Design review of a minibinder against a Paenibacillus tetratricopeptide repeat protein

Target sequence: MTQLERFLAQAYKSILNHDFEQAIQWFDRAIGANPLDADIHFRCSVTCARSGRMDKAVFHASEAVRLDSDTEEYKLQYERLQAREMRLSAVQLFGPGGTIETDNAILAVSLLEQSTAFDPLYGESFVWLASAYEALERYPDALAAVREALALQNDSISTTSLKKWEQRFISKINQSSL

Starting binder, 75 residues: MLSLKTVQKIIKYLRKIFRNRPGNSGNFFSFLSKDELKEIFLEVKKKFGVDLDPDDFYRFVYLISSGDPTINFIN

This is the structural model for those sequences.
Amino acid sequence: MTQLERFLAQAYKSILNHDFEQAIQWFDRAIGANPLDADIHFRCSVTCARSGRMDKAVFHASEAVRLDSDTEEYKLQYERLQAREMRLSAVQLFGPGGTIETDNAILAVSLLEQSTAFDPLYGESFVWLASAYEALERYPDALAAVREALALQNDSISTTSLKKWEQRFISKINQSSL
Amino acid sequence: MLSLKTVQKIIKYLRKIFRNRPGNSGNFFSFLSKDELKEIFLEVKKKFGVDLDPDDFYRFVYLISSGDPTINFIN
């Protein structure tokens, strides 16, 4: 068994034991032995993200894509991490109580449209997108976004609030058509 | 948290989807759009009545698609 094979075996054992920080250390050694292996970078990226090490997760995801641009899983992981960065950047544009100025709302829509395109499973992104659209009085777009958020959530207090948003946007659309 | 039994049912369902979809030899993700991933995610949530974490869903998809040996420890 090669040194590389031993390092990977230890990384996988650590993952099975839910010790993601230890797994990252073993992946670092495996990368040191074979730095051009895209799959090792990809697996390290996924593990880094699970441990909350987002800077390392993005770096290794980008390395996996650079080393092998044909494997869609590497691109999917990278886009998912980029979507998170876009979402967090957009959220910072909002003030207390979810208020947002018009120029910031335009930027937030751009970031959140890209974020939801890259990773369409995060309902929070659609909630922020609906709020940004509402600030721009783009009610049909706000309605579509809140419906996406409703589809991604289970029955909760936030579901009740989002249903009130949906009704408000419908009302605004109907008023403008009269 | 999802129980191990529920995770195993989800994995079995996802493997069935992967096997039944048209695609290139062994490269399921070549044909899977973001909209299709979302449809599958929502179907799993409905079918099993679970509040599935998107991060866990992506992990299951990666593991099933790649044949990752870590998926086998769930069984």

The site is mostly helical. It spans the target's Tyr12 and Leu16, the stretches from Phe42 to Arg50 and Glu72 to Arg80, and the helix ends and loops around Leu121 and Leu152. All structures and binding changes here are computed predictions, not measurements. Each candidate carries one binder mutation and is compared with the parent sequence, the best design up to that point. The starting binder has no reliably predicted pose.

Swapped into the starting sequence, Phe41Met is predicted to impair binding. It replaces an aromatic ring in the binder's second helix with a flexible chain. Neither version docks convincingly, so no contact explains the loss, and Phe41 stays.

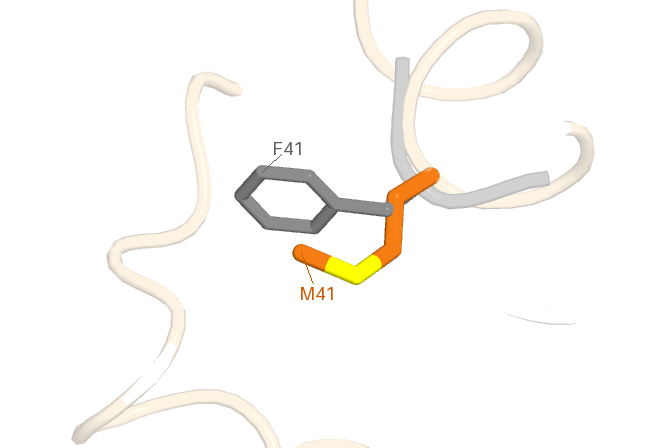
Phe41Met, with the old binder laid onto the new pose, the old side chain gray and the new one orange; target residues, blue in these close-ups, are too distant to appear. Each close-up shows one of several predicted models, with close polar atoms joined by dashes; the discussion ignores those that don't recur across predictions.

The Asp51Lys candidate's engagement with the target likely intensifies greatly. A well-defined pose appears, with this loop lysine resting against the target's Asn154. The adjacent target residue is Asp155, so reversing the charge plausibly turns repulsion into attraction. This candidate becomes the parent sequence.

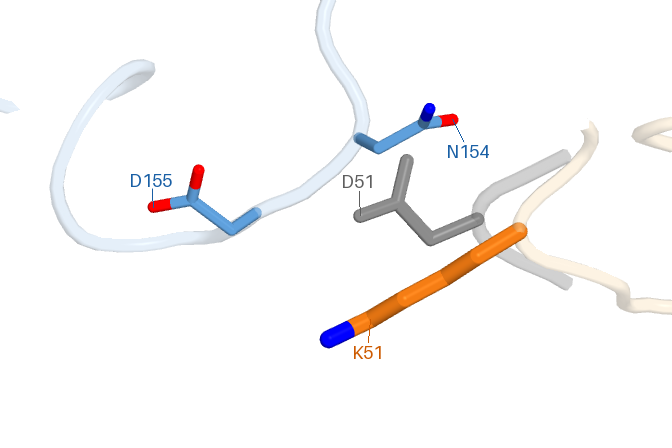
Asp51Lys beside the target's Asn154 and Asp155.

The model suggests that Tyr58Glu severely hinders recognition of the target. Tyr58, in the third helix, lies against the target's Leu76, Arg80, Asp119 and Leu121 and hydrogen-bonds to Asp119. With glutamate the defined pose disappears, probably because the ring's broad surface is gone and a negative charge now faces Asp119.

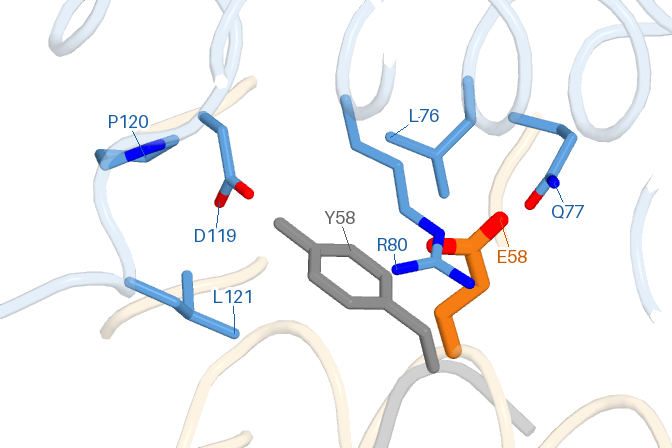
Tyr58Glu laid onto the earlier pose, among the target's Leu76, Arg80, Asp119 and Leu121.

With Leu52Ser, the modelled complex seems far more loosely bound. Leu52, in a loop, only grazes the target's Asn154, yet serine leaves no dependable pose. So small a contact hardly accounts for this; the leucine may instead brace the binder loop that presents Lys51.

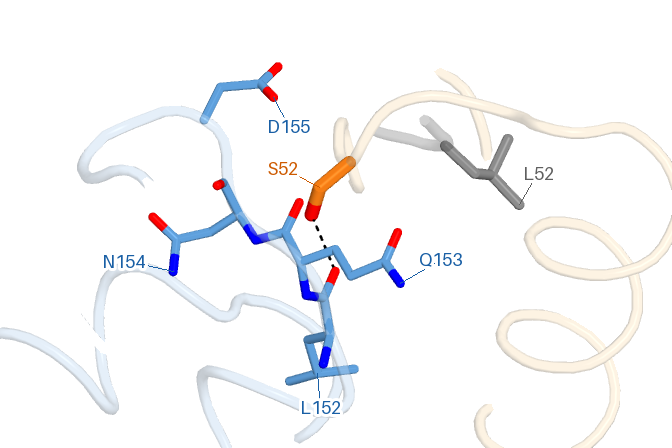
Leu52Ser near the target's Leu152, Gln153, Asn154 and Asp155.

Introduced into the parent sequence, Phe28Lys boosts predicted binding. Neither residue holds a lasting contact with the target from this loop position, so the interface offers no direct explanation. The mutation is carried forward alongside Lys51.

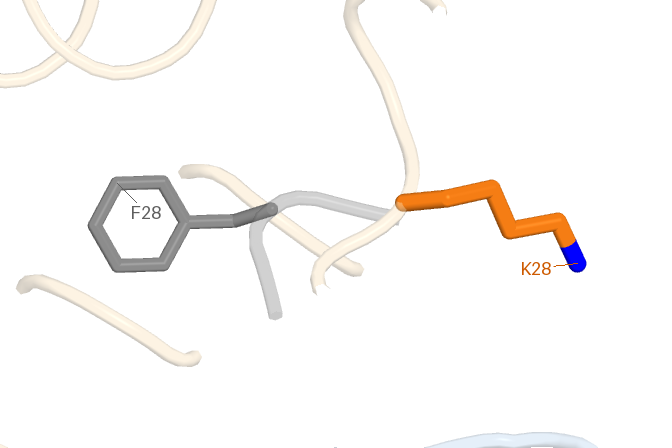
Phe28Lys, with no target residue close enough to draw.

The Val61Gln candidate's engagement likely fades sharply. Val61, in the third helix, has no consistent target contact, and glutamine only brushes the target's Glu73 and Leu76. Meanwhile, binder Tyr62 loses its hydrogen bond to the backbone of target Gln77, and binder Pro69 leaves target Tyr12. New contacts from binder Ser65 and Ile74 do not compensate. A longer, polar residue may disturb how this helix sits.

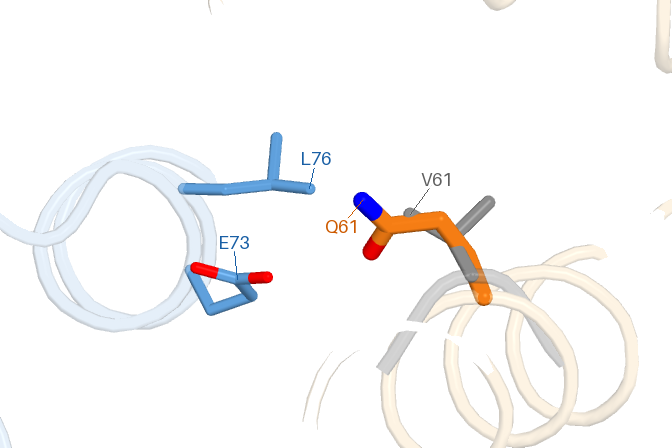
Val61Gln near the target's Glu73 and Leu76.

The model suggests that Met1Glu has little effect on recognition. Neither residue engages the target from the binder's N-terminus. Binder Pro69 again leaves target Tyr12, so that loss alone probably does not explain the previous result. The parent sequence stands.

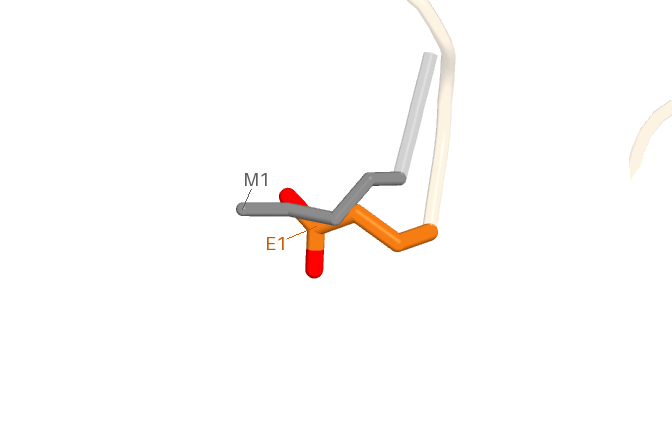
Met1Glu, with no target residue close enough to draw.

With Tyr62Met, the predicted complex seems more tightly bound. Tyr62, in the third helix, contacts the target's Phe42, Val46, Glu73, Leu76 and Gln77, and hydrogen-bonds to Gln77 and Arg80. Methionine gives up those bonds and Val46, but keeps the other packing and lies against Arg80. Binder Phe31 also settles onto the target's Glu72, Glu73 and Leu76, while binder Lys45 and Lys51 lose touch with target Asn154. A flexible nonpolar chain apparently fits this pocket better than a rigid ring. Met62 joins the parent sequence.

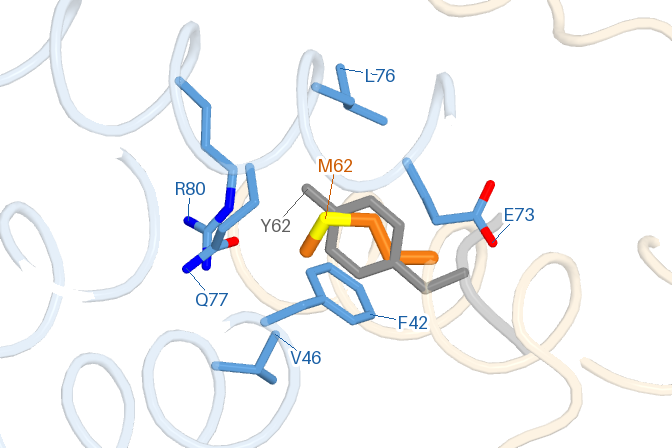
Tyr62Met among the target's Phe42, Val46, Glu73, Leu76, Gln77 and Arg80.

Placed in this new parent sequence, Met62Gln is expected to impair binding severely. Glutamine is about as long as methionine, yet makes only glancing contact with the target's Phe42 and Gln77. Binder Phe31 slips off target Glu73 and Leu76, and binder Lys51 trades a salt bridge with target Asp155 for contact with Asn154. Taken together, the three residues tried at position 62 suggest that nonpolar surface matters more here than hydrogen bonding.

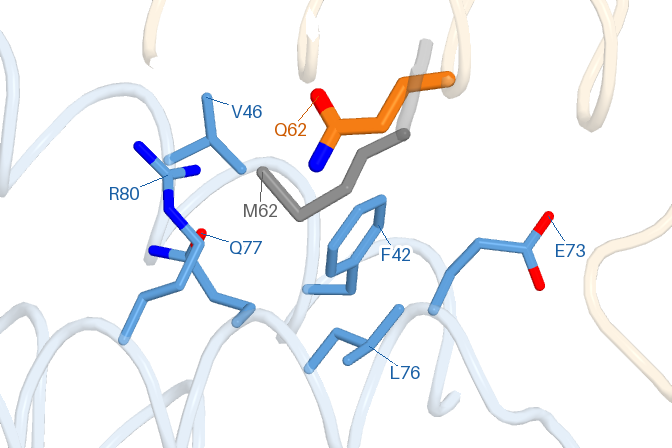
Met62Gln among the target's Phe42, Glu73, Leu76, Gln77 and Arg80.

The Phe41Tyr candidate's engagement likely remains steady. Both rings cover the target's Leu121 and Leu152, and a new hydrogen bond from binder Lys45 to target Asn154 brings no clear benefit. Given the earlier methionine result, the position may prefer an aromatic ring, though that comparison lacked a reliable pose. Phe41 is retained.

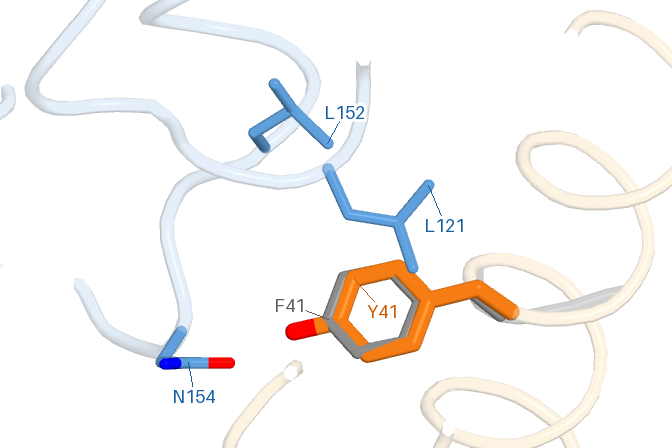
Phe41Tyr by the target's Leu121, Leu152 and Asn154.

The model suggests that Phe31Tyr hinders recognition. Phe31 reaches from a loop onto the target's Glu72, Glu73 and Leu76, whereas tyrosine only skims Glu72. Binder Met62 also loses contact with target Glu73 and Arg80. The hydroxyl tolerated at position 41 seems to lack room here, or to be costly to bury.

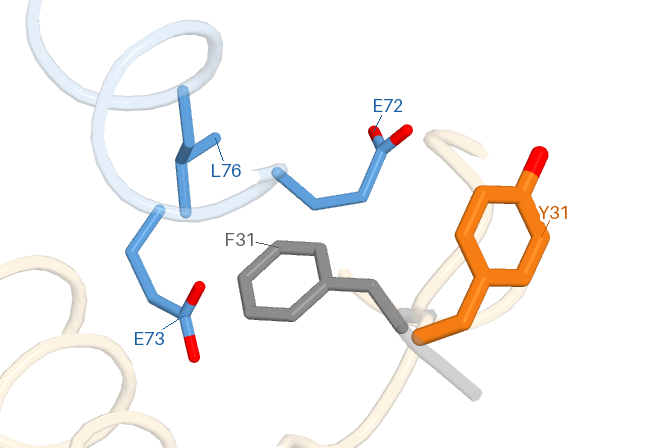
Phe31Tyr by the target's Glu72, Glu73 and Leu76.

With Arg59Leu, the modelled complex seems about as tightly bound. Arg59, in the third helix, touches the target's Val46 and Arg50, putting two positive charges close together. Leucine removes that repulsion and meets the target's Ile15, Phe20, Val46 and Thr47. However, the pose shifts: binder Lys34 changes partners and binder Leu37 leaves target Leu76. Gains and losses appear to cancel, and Arg59 stays.

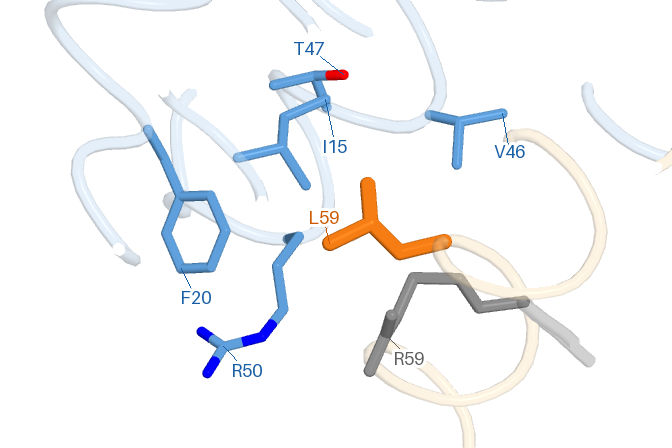
Arg59Leu among the target's Ile15, Phe20, Val46, Thr47 and Arg50.

Swapped into the parent sequence, Leu4Lys leaves predicted binding essentially unaltered and is not kept. Neither residue makes a persistent target contact from the first helix. Binder Phe29 takes over from Phe31 on the target's Glu72, Glu73 and Leu76, hinting that either ring can cover this patch.

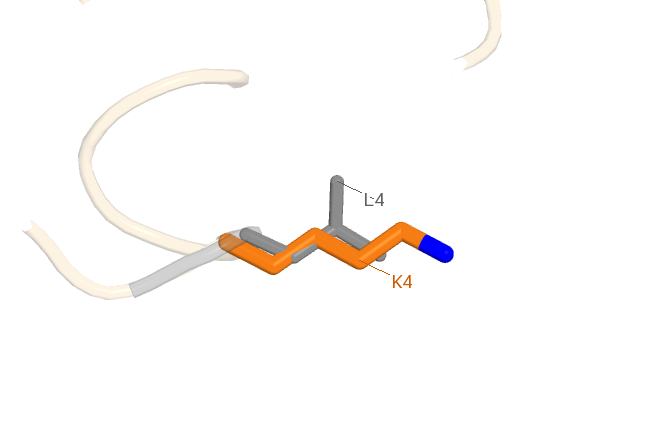
Leu4Lys, with no target residue close enough to draw.

The Ser66Tyr candidate's engagement likely falls steeply. Ser66, in the third helix, touches the target's Glu73 and hydrogen-bonds through its backbone to Arg43. Tyrosine instead lies against the target's Asp39, Phe42 and Arg43 and bonds to Asp39. Binder Met62 loses target Glu73 and Arg80, and the Lys51 salt bridge breaks. The bulky ring probably wedges the helix out of place, at a cost its own contacts cannot repay.

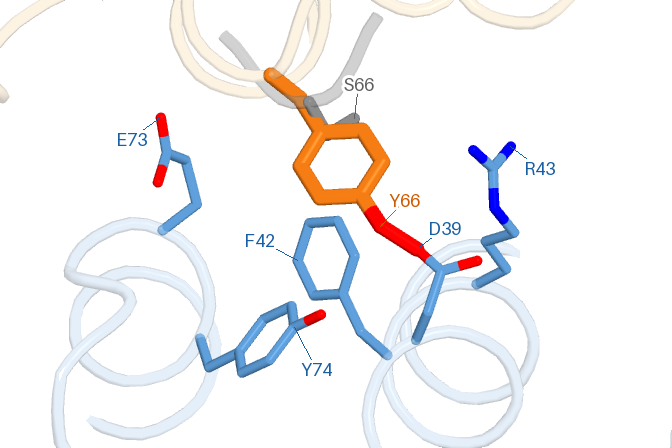
Ser66Tyr among the target's Asp39, Phe42, Arg43 and Glu73.

The model suggests that Ser65Thr does not appreciably affect recognition. Both side chains hydrogen-bond from the third helix to the target's Glu73. Threonine adds packing there, perhaps offset by contacts that binder Phe31 and Met62 lose in the same region. Ser65 remains.

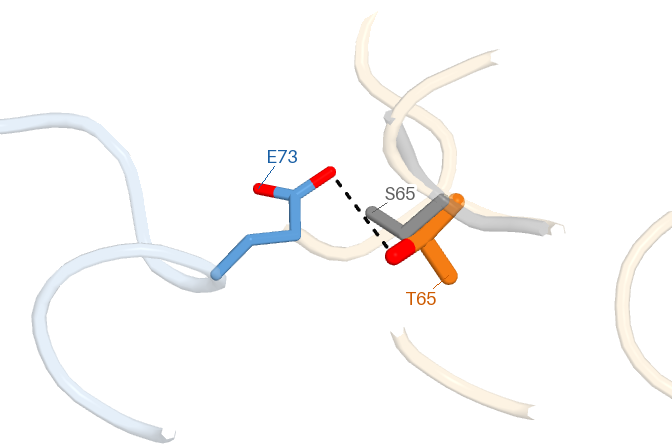
Ser65Thr beside the target's Glu73.

With Phe73His, the predicted complex seems just as tightly bound. Either ring, on the binder's fourth helix, rests on the target's Leu16, so this spot appears to tolerate some polarity. Binder Lys51 moves from target Asp155 to Asn154 without evident penalty, suggesting that the salt bridge itself is dispensable. The parent sequence is unchanged.

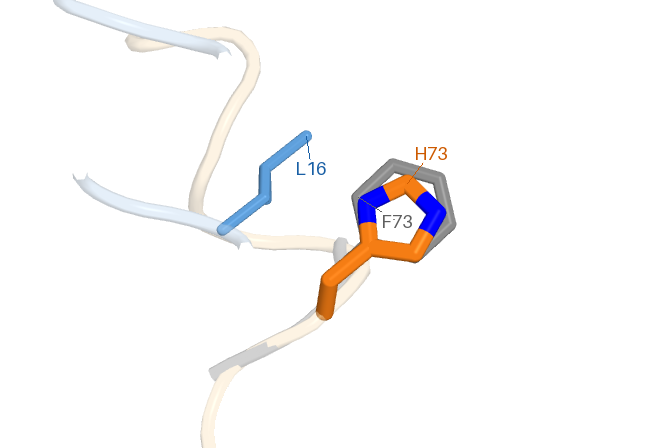
Phe73His against the target's Leu16.

Introduced into the parent sequence, Lys38Pro weakens predicted binding. Lys38, in the second helix, lays its chain across the target's Leu121 and Leu152 and forms a salt bridge with Glu148. Proline touches the target's Pro120 and Leu121 but gives up Leu152 and the charge pair. It may also strain the helix, and neighbouring binder Leu37 comes off target Leu76. Lys38 stays.

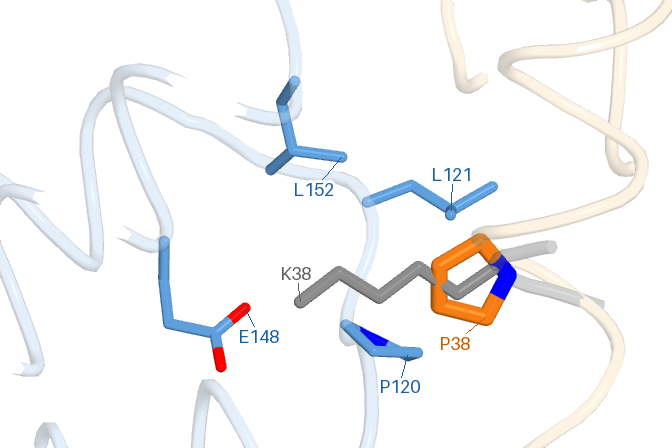
Lys38Pro among the target's Pro120, Leu121, Glu148 and Leu152.

The best design overall carries Phe28Lys, Asp51Lys and Tyr62Met. It has a confidently modelled interface and is predicted to bind far better than the starting binder.

Final sequence: MLSLKTVQKIIKYLRKIFRNRPGNSGNKFSFLSKDELKEIFLEVKKKFGVKLDPDDFYRFVMLISSGDPTINFIN

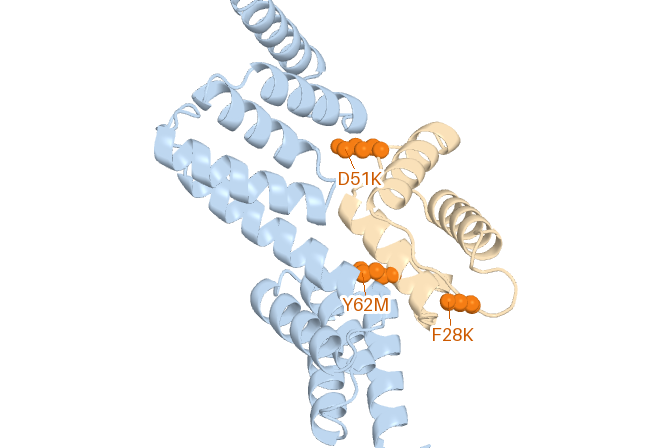
The final complex, with the target pale blue, the binder pale orange and the side chains that differ from the start as orange spheres.

The predictions favor a binder that covers the target's Leu76, Leu121 and Leu152 and the pocket beside Phe42 with nonpolar surface. On the binder, that means tyrosine at 58, which also bonds to target Asp119, methionine at 62, phenylalanine at 31, and phenylalanine or tyrosine at 41. Around this core they favor lysines at 51 and 38, facing the target's acidic Asp155 and Glu148, a small hydroxyl side chain at 65 for target Glu73, and serine at 66. They also favor Lys28, Leu52 and Val61, although these make little or no direct contact. Binder positions 1, 4, 59 and 73 tolerate the substitutions tried. The predictions argue against acids at 51 or 58, polar replacements at 52, 61 or 62, an added hydroxyl at 31, bulk at 66 and proline at 38.